The target was plastocyanin from Betaproteobacteria.

Target sequence: MRPLSRVSPRHLVRRLVAAGCTALSVVWAPNLPAQDRAVTTIDSDGVQRIAIVGGSYFFRPDRILAKAGQPLHLIVRMEEGIVPHRFVLDGPDGKPVADIELATTPKTVQIDLPPGRYSYTCPNRLLMFKSHRERGMSGTLEIRN

Starting binder sequence: LERLYRREYRRLYRRFARYVMREEGGAESREIQEMRQQARQQGASQQELQQIDQLEEQLEQVVERAFQRYMRREMRRFERRLRRQ

The two are predicted to dock like this:
């Protein structure tokens, strides 16, 4: 494998330092990822269904509100791409209750869980860089009465 | 067949990782981390810290593009080898 010569990280850092006088000028208001909220509805068969799409580096929606006492099906997939992603759903105690390797074809996660705040993340990372979770690939699932 | 694909992907990922860590990509990431640590110790503004974050993100994008190019090329080679069998 050849070195990363023309797109080398060292070359990029040196160019940015040399251009420091010209203002890398993004100084203001937070550039937060857009939030994408969903509230589930109960289908005619008594099941709540919600699709979740993962990509680099997001889940959409990233905030879900669902009702307790009704079955919940999460239909999870990823966008086309070579970067692998996972969907890890953690309970309020921080322990995983689901861990699914994503594909472009949907997979269903069937949930029957008590009320509470759950979180979902992708823990994958490239090399020594920030994990996908640290880059913003996360969301919350709130199950309420 | 899917298991062969995953195994080859992981093998190629580890090969790429060794290459990057051996070459200068790992050194630049550490350099940026040291810059951020020193800036915080010296009371840098949020603007200054954000500029360092942008450098790190650009480094990550460069490495990620190289990884994707490498992986697509190597996975195509792997698929051609499988077809010859």
């Amino acid at each position: 494998m050849r070195p990363l010569s023309r797109v080398s990280p060292r070359h990029l850092v040196r160019r940015l330092v040399a251009a420091g006088c010209t203002a890398l000028s993004v100084v203001w208001a937070p550039n937060l990822p857009a939030q994408d909220r969903a509230v589930t509805t109960i289908d005619s068969d008594g099941v709540q269904r919600i699709a979740i799409v993962g990509g680099s580096y997001f889940f959409r929606p990233d905030r879900i509100l669902a009702k307790a006492g009704q079955p919940l099906h999460l239909i999870v997939r990823m966008e086309e791409g070579i970067v692998p992603h996972r969907f890890v759903l953690d309970g309020p105690d921080g322990k995983p209750v689901a861990d699914i390797e994503l594909a472009t074809t949907p997979k269903t996660v069937q949930i029957d869980l008590p009320p509470g705040r759950y979180s979902y993340t992708c823990p994958n990372r490239l090399l020594m860089f920030k994990s996908h979770r640290e880059r913003g690939m996360s969301g919350t699932l709130e199950i309420r009465n | 067949l899917e298991r062969l694909y995953r195994r080859e992907y992981r093998r190629l990922y580890r090969r790429f990782a060794r290459y990057v860590m051996r070459e200068e990509g790992g050194a630049e990431s550490r350099e940026i981390q040291e810059m951020r640590q020193q800036a915080r110790q010296q009371g840098a503004s949020q603007q200054e810290l954000q500029q360092i974050d942008q450098l790190e993100e650009q480094l990550e994008q460069v490495v990620e593009r190289a990884f994707q190019r490498y992986m697509r090329r190597e996975m195509r080679r792997f698929e051609r080898r499988l077809r010859r069998q």

Every structure and binding effect described here is a computational prediction, not a measurement.

## Candidate 1

Gln68Tyr, in the binder's third helix, was computed to be unfavorable. Gln68 had rested against the target's Ile82 and Val83. The larger aromatic ring may have fitted poorly there, but the candidate could not be placed reliably, and the starting binder remained the working design.

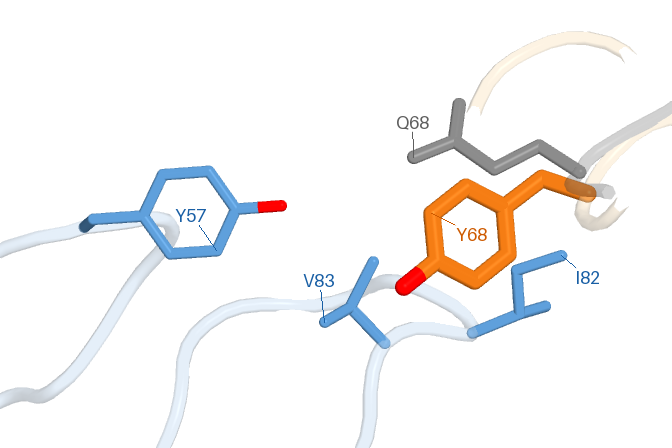
Gln68Tyr near the target's Tyr57, Ile82 and Val83, with the old side chain gray, the new one orange and target residues blue. Here and below, any dashes link polar atoms that lie close in one sampled model; the discussion ignores those that don't recur across predictions.

## Candidate 2

Pairing Leu55Val with Gln68Tyr also weakened the modelled interaction. Valine shortened a third-helix side chain that had reached the target's Leu16. The binding position was uncertain, and since the tyrosine was unfavorable alone, the valine's effect remained unknown.

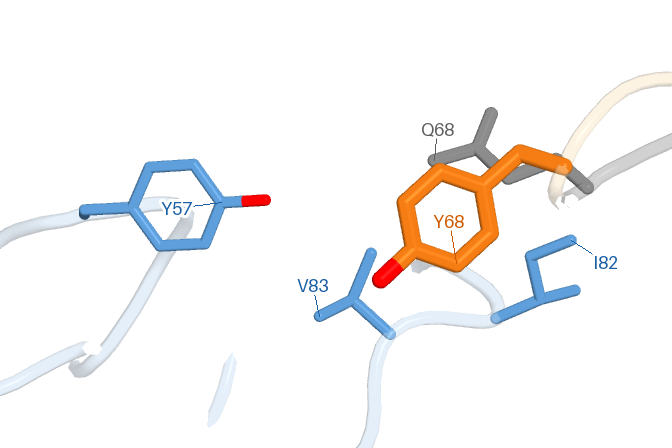
Gln68Tyr beside the target's Tyr57, Ile82 and Val83.

## Candidate 3

With Met21Ile in the first helix, the binder was less likely to bind, by the model. Met21 had leaned on the target's Met128. Stiff, branched isoleucine may have lacked methionine's reach, though no dependable structure emerged to show this.

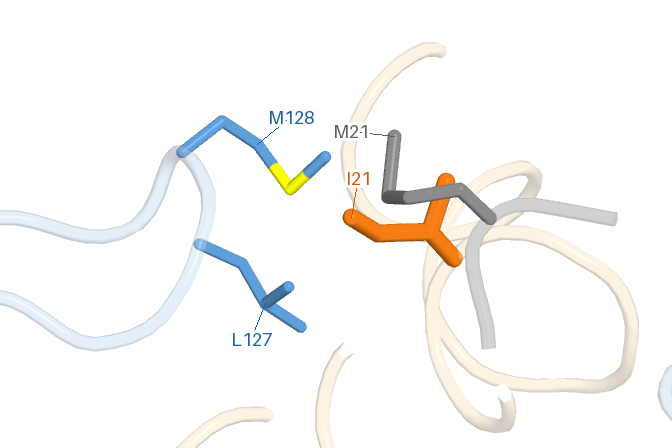
Met21Ile with the target's Leu127 and Met128.

## Candidate 4

Glu57Phe and Glu64Met, both in the third helix, together improved the modelled interface and were carried forward. Glu57 had made no lasting contact, whereas phenylalanine lay against the target's Arg135. Glu64 had hydrogen-bonded to the target's Tyr57 and formed a salt bridge with Arg135; methionine instead met the target's Val83 and Leu126.

The binder shifted, parting its Tyr19 from the target's Leu4 and its Glu28 from Pro9. The new nonpolar contacts apparently outweighed these losses, though neither substitution could be credited separately.

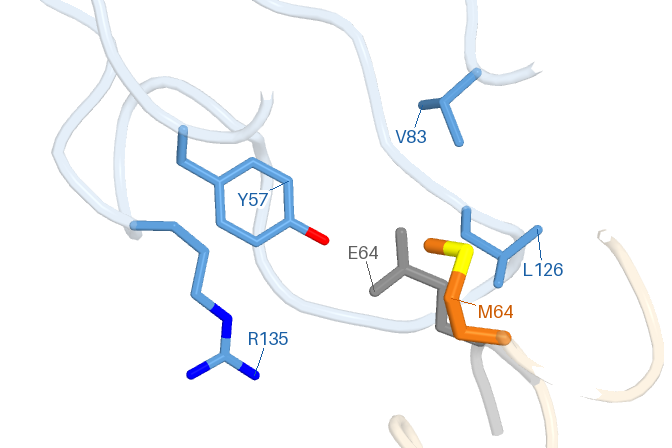
Glu64Met among the target's Tyr57, Val83, Leu126 and Arg135.

## Candidate 5

Phe57Gln was predicted to destabilize the complex. It removed the ring that had lain against the target's Arg135, and the binder's placement became uncertain. Aromatic faces pair well with arginine's flat, charged end, which may explain why phenylalanine suited this position better.

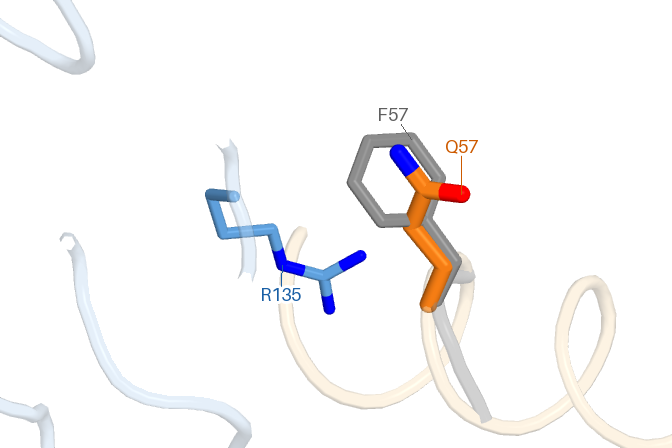
Phe57Gln by the target's Arg135, with the candidate overlaid on the earlier pose.

## Candidate 6

The modelled interface deteriorated sharply with Ile32Leu and Val63Ile. Ile32, in the second helix, had no stable target contact, while Val63, in the third, sat against the target's Phe129. Extra bulk at 63 or altered packing within the binder could have been responsible; no reliable structure distinguished them.

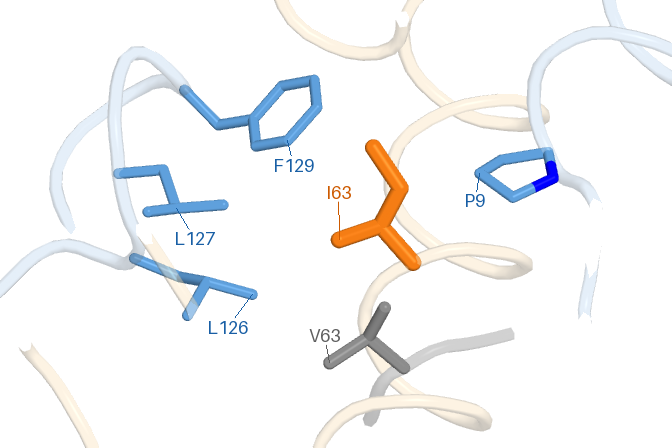
Val63Ile near the target's Pro9, Leu126, Leu127 and Phe129.

## Candidate 7

Glu24Pro, in the second helix, made the modelled interaction weaker. Neither residue kept a contact with the target, so contacts did not explain the result. The binder did move, perhaps because proline constrained its backbone.

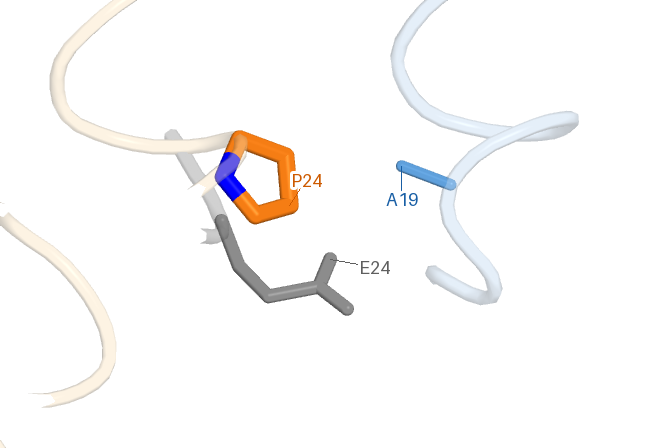
Glu24Pro and the target's Ala19, with the old binder overlaid on the new pose.

## Candidate 8

Met64Glu with Gln68Glu was computed to be unfavorable. Met64 had touched the target's Val83 and Leu126, and Gln68 its Ile82. Glutamates facing this nonpolar patch may have been costly to strip of water, but the arrangement was uncertain and their separate effects unresolved.

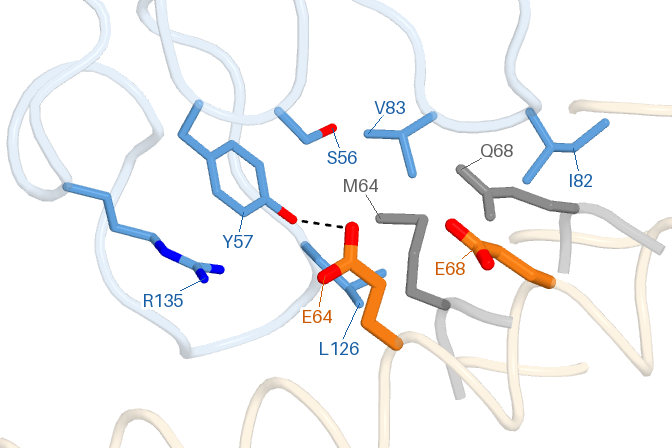
Met64Glu and Gln68Glu near the target's Tyr57, Ile82, Val83 and Leu126.

## Candidate 9

Ser29Trp, in the second helix, was predicted to stabilize the complex and joined the working design. Serine had touched only the target's Met128, while tryptophan reached Phe129 as well, plausibly burying more of this hydrophobic loop. The binder repositioned, and its Glu28 regained contact with the target's Pro9 and a salt bridge to Arg10.

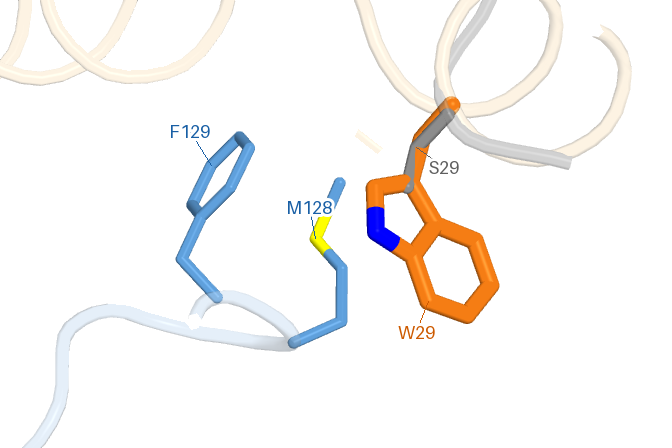
Ser29Trp beside the target's Met128 and Phe129, with the old binder overlaid on the new pose.

## Candidate 10

Glu56Leu, in the third helix, left the binder far less likely to bind, by the model. Glutamate had only grazed the target's Phe129, and leucine found no lasting partner. The binder shifted, and its Glu28 lost hold of the target's Pro9 and Arg10. Removing a negative charge near a basic surface may have contributed.

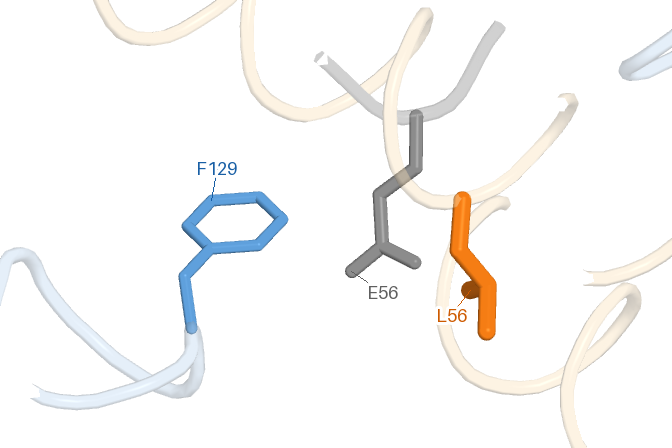
Glu56Leu near the target's Phe129.

## Candidate 11

Gln54Glu, also in the third helix, was computed to be roughly neutral and was not kept. Glutamine had brushed the target's Leu24 and Val27, and glutamate brushed only Leu24, suggesting a peripheral position. Elsewhere, the binder's Leu55 gained the target's Val17 while its Tyr19 lost Met1.

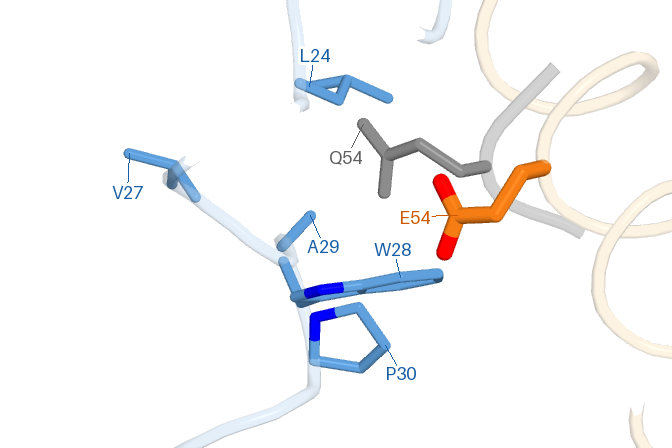
Gln54Glu near the target's Leu24, Val27 and Trp28.

## Candidate 12

Met64Glu alone made the modelled interaction much weaker. Glutamate recovered the hydrogen bond to the target's Tyr57 and still touched Leu126, but lost Val83, and the binder's Tyr9 stopped resting against Ile82. This isolated a preference for methionine, probably because a hydrogen bond could not repay placing a charge against nonpolar side chains.

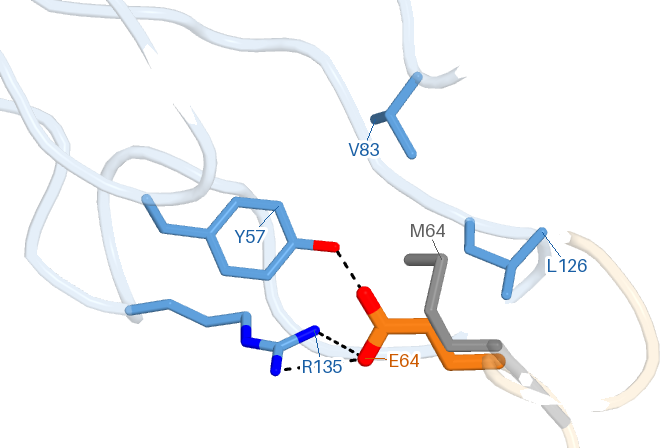
Met64Glu among the target's Tyr57, Val83, Leu126 and Arg135.

## Candidate 13

Gly25Trp and Val63Phe together were predicted to destabilize the complex greatly. Gly25, in the second helix, had skimmed the target's Met128, and tryptophan made no stable contact. Phenylalanine extended valine's contact with the target's Phe129 to Leu127 and Met128. The wider contact may have reflected crowding, although neither substitution was isolated.

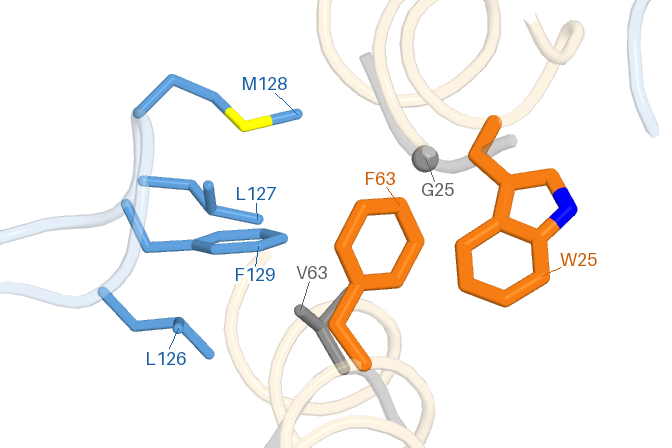
Val63Phe and Gly25Trp near the target's Leu127, Met128 and Phe129, with the old binder overlaid on the new pose.

## Candidate 14

Phe16His with Gln68Lys was computed to be highly unfavorable. Phe16, in the first helix, had nestled against the target's Leu4 and Leu127, and Gln68 against Ile82 and Val83. Polar histidine and positively charged lysine may have suited these surfaces poorly, but the complex was too uncertain to tell.

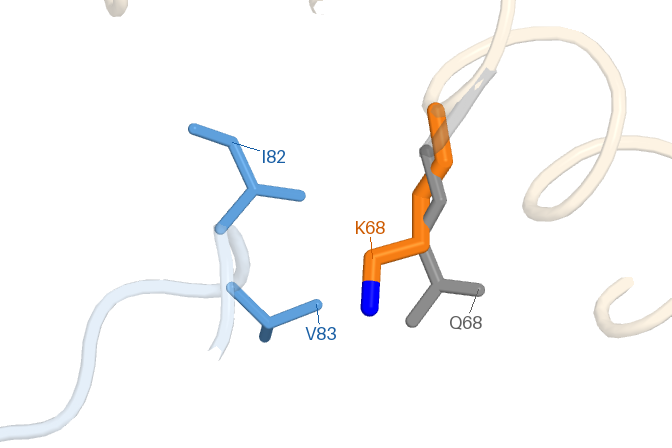
Gln68Lys by the target's Ile82 and Val83, with the candidate overlaid on the earlier pose.

## Candidate 15

Val62Tyr and Met71Pro, both in the third helix, made the modelled interface deteriorate severely. Val62 had lightly touched the target's Val7, Pro9 and Leu12, and Met71 had covered Ile82. No trustworthy placement was found. Proline may have disrupted the helix, or tyrosine may have been too large.

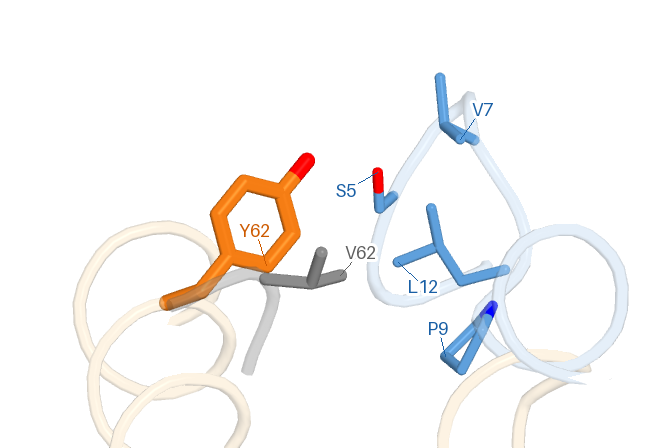
Val62Tyr near the target's Val7, Pro9 and Leu12, with the candidate overlaid on the earlier pose.

## Candidate 16

With Gln68Asp the modelled interaction got stronger, and this became the working design. Aspartate kept the contact with the target's Ile82 but gave up Val83. The binder's Phe67 now reached Ile82, and its Arg72 formed a salt bridge with the target's Glu80. The shorter side chain may have let these neighbors approach, which would fit the poorer results of candidates carrying tyrosine, glutamate or lysine here.

In exchange, the binder's Tyr19, Val20 and Met64 lost the target's Met1, Leu127 and Val83, respectively. Its Arg36 also came close to the target's like-charged Lys130.

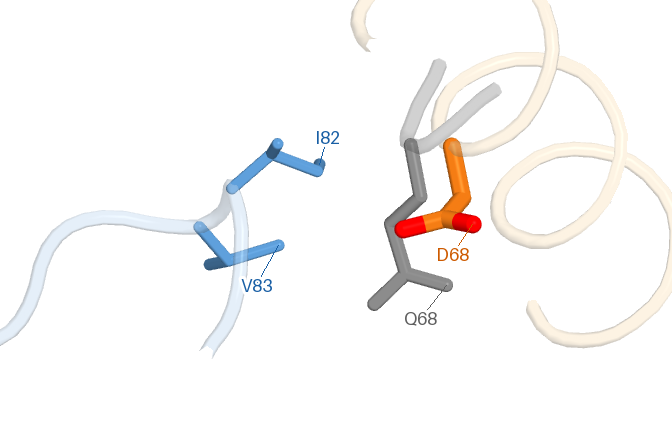
Gln68Asp beside the target's Ile82 and Val83.

## Candidate 17

Gln54Ile left the modelled interaction essentially unchanged and was not adopted. Isoleucine settled against the target's Trp28, which glutamine had only grazed, and the binder shifted, separating its Arg36 from the target's Lys130. These apparent gains brought no clear benefit, again suggesting that position 54 mattered little.

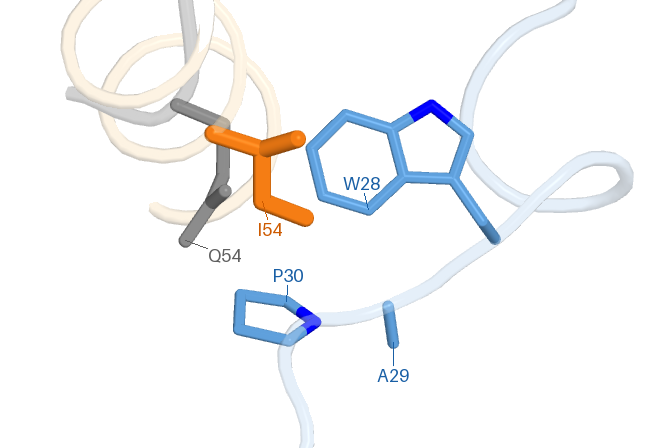
Gln54Ile near the target's Trp28, Ala29 and Pro30.

## Candidate 18

With Gly25Trp and Arg36Ala in the second helix, the binder was more likely to bind, by the model, and both entered the working design. Tryptophan lightly touched the target's Leu4 as well as Met128, which glycine had skimmed. Alanine made no stable contact but removed the positive charge beside the target's Lys130. The binder's Glu56 gained a salt bridge to that lysine, and its Asp53 gained one to Arg135.

Relief of repulsion was a plausible cause, although the substitutions were not tested separately. Tryptophan's acceptance here also suggested that Val63Phe had been the liability in candidate 13.

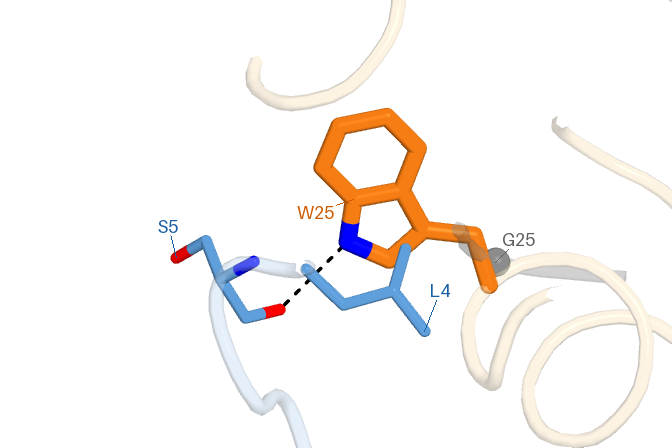
Gly25Trp near the target's Leu4 and Ser5, with the old binder overlaid on the new pose.

## Candidate 19

Glu56Gly with Gln58Tyr, in the third helix, was computed to be unfavorable. Glycine gave up the salt bridge to the target's Lys130 and merely brushed Arg135. Tyrosine reached the target's Leu16, where glutamine had no lasting contact. That gain may have been too small to offset the lost charge pair and glycine's tendency to loosen helices.

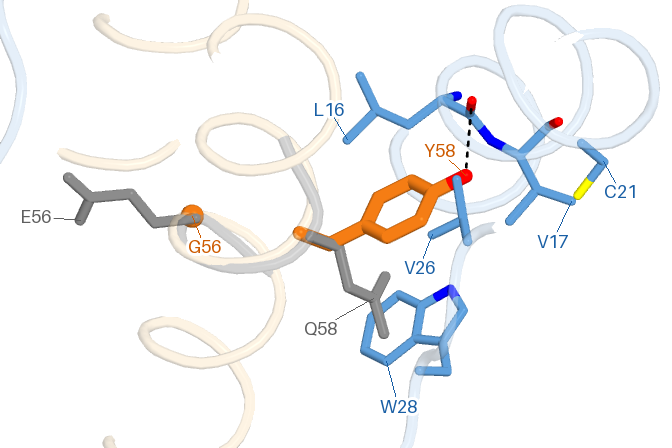
Gln58Tyr and Glu56Gly with the target's Leu16, Val17 and Trp28, the old binder overlaid on the new pose.

## What the predictions favor

Candidate 18 was the best design overall, carrying Gly25Trp, Ser29Trp, Arg36Ala, Glu57Phe, Glu64Met and Gln68Asp. It was predicted to bind far better than the starting binder, with a confidently modelled interface.

Final binder sequence: LERLYRREYRRLYRRFARYVMREEWGAEWREIQEMAQQARQQGASQQELQQIDQLEFQLEQVVMRAFDRYMRREMRRFERRLRRQ

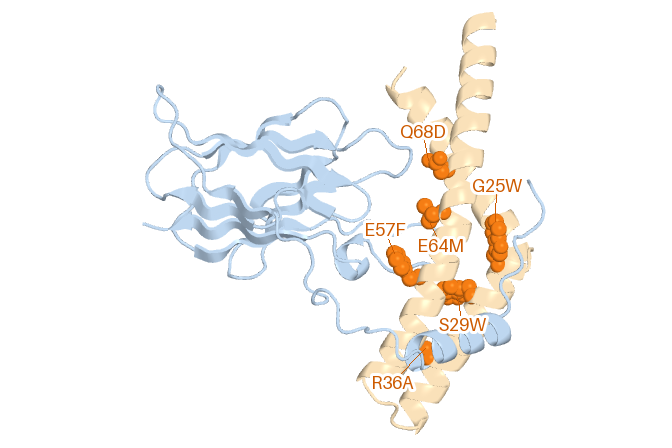
The final complex, with the target pale blue, the binder pale orange and side chains differing from the start as orange spheres.

The predictions favored nonpolar cover for the target's Leu126–Phe129 loop, supplied by the binder's Tyr13, Phe16, Val20, Trp29 and Val63. The binder's Phe67, Met71 and short Asp68 surrounded the target's Ile82, with Tyr9 hydrogen-bonding to its backbone. Methionine was preferred to glutamate at binder position 64, although it held no steady contact in the final model.

Around these patches, the models favored complementary charges. The binder's Asp53, Glu56 and Glu60 engaged the target's Lys130 and Arg135, with aromatic Phe57 also against Arg135, while its Arg6 and Arg72 paired with the target's Glu101 and Glu80.

The predictions argued against losing the acid at binder position 56 or the ring at 57, and against isoleucine at 21, proline at 24 or tyrosine at 68. More tentatively, from combined substitutions, they disfavored extra bulk at 63, proline at 71 and a positive charge facing the target's Lys130.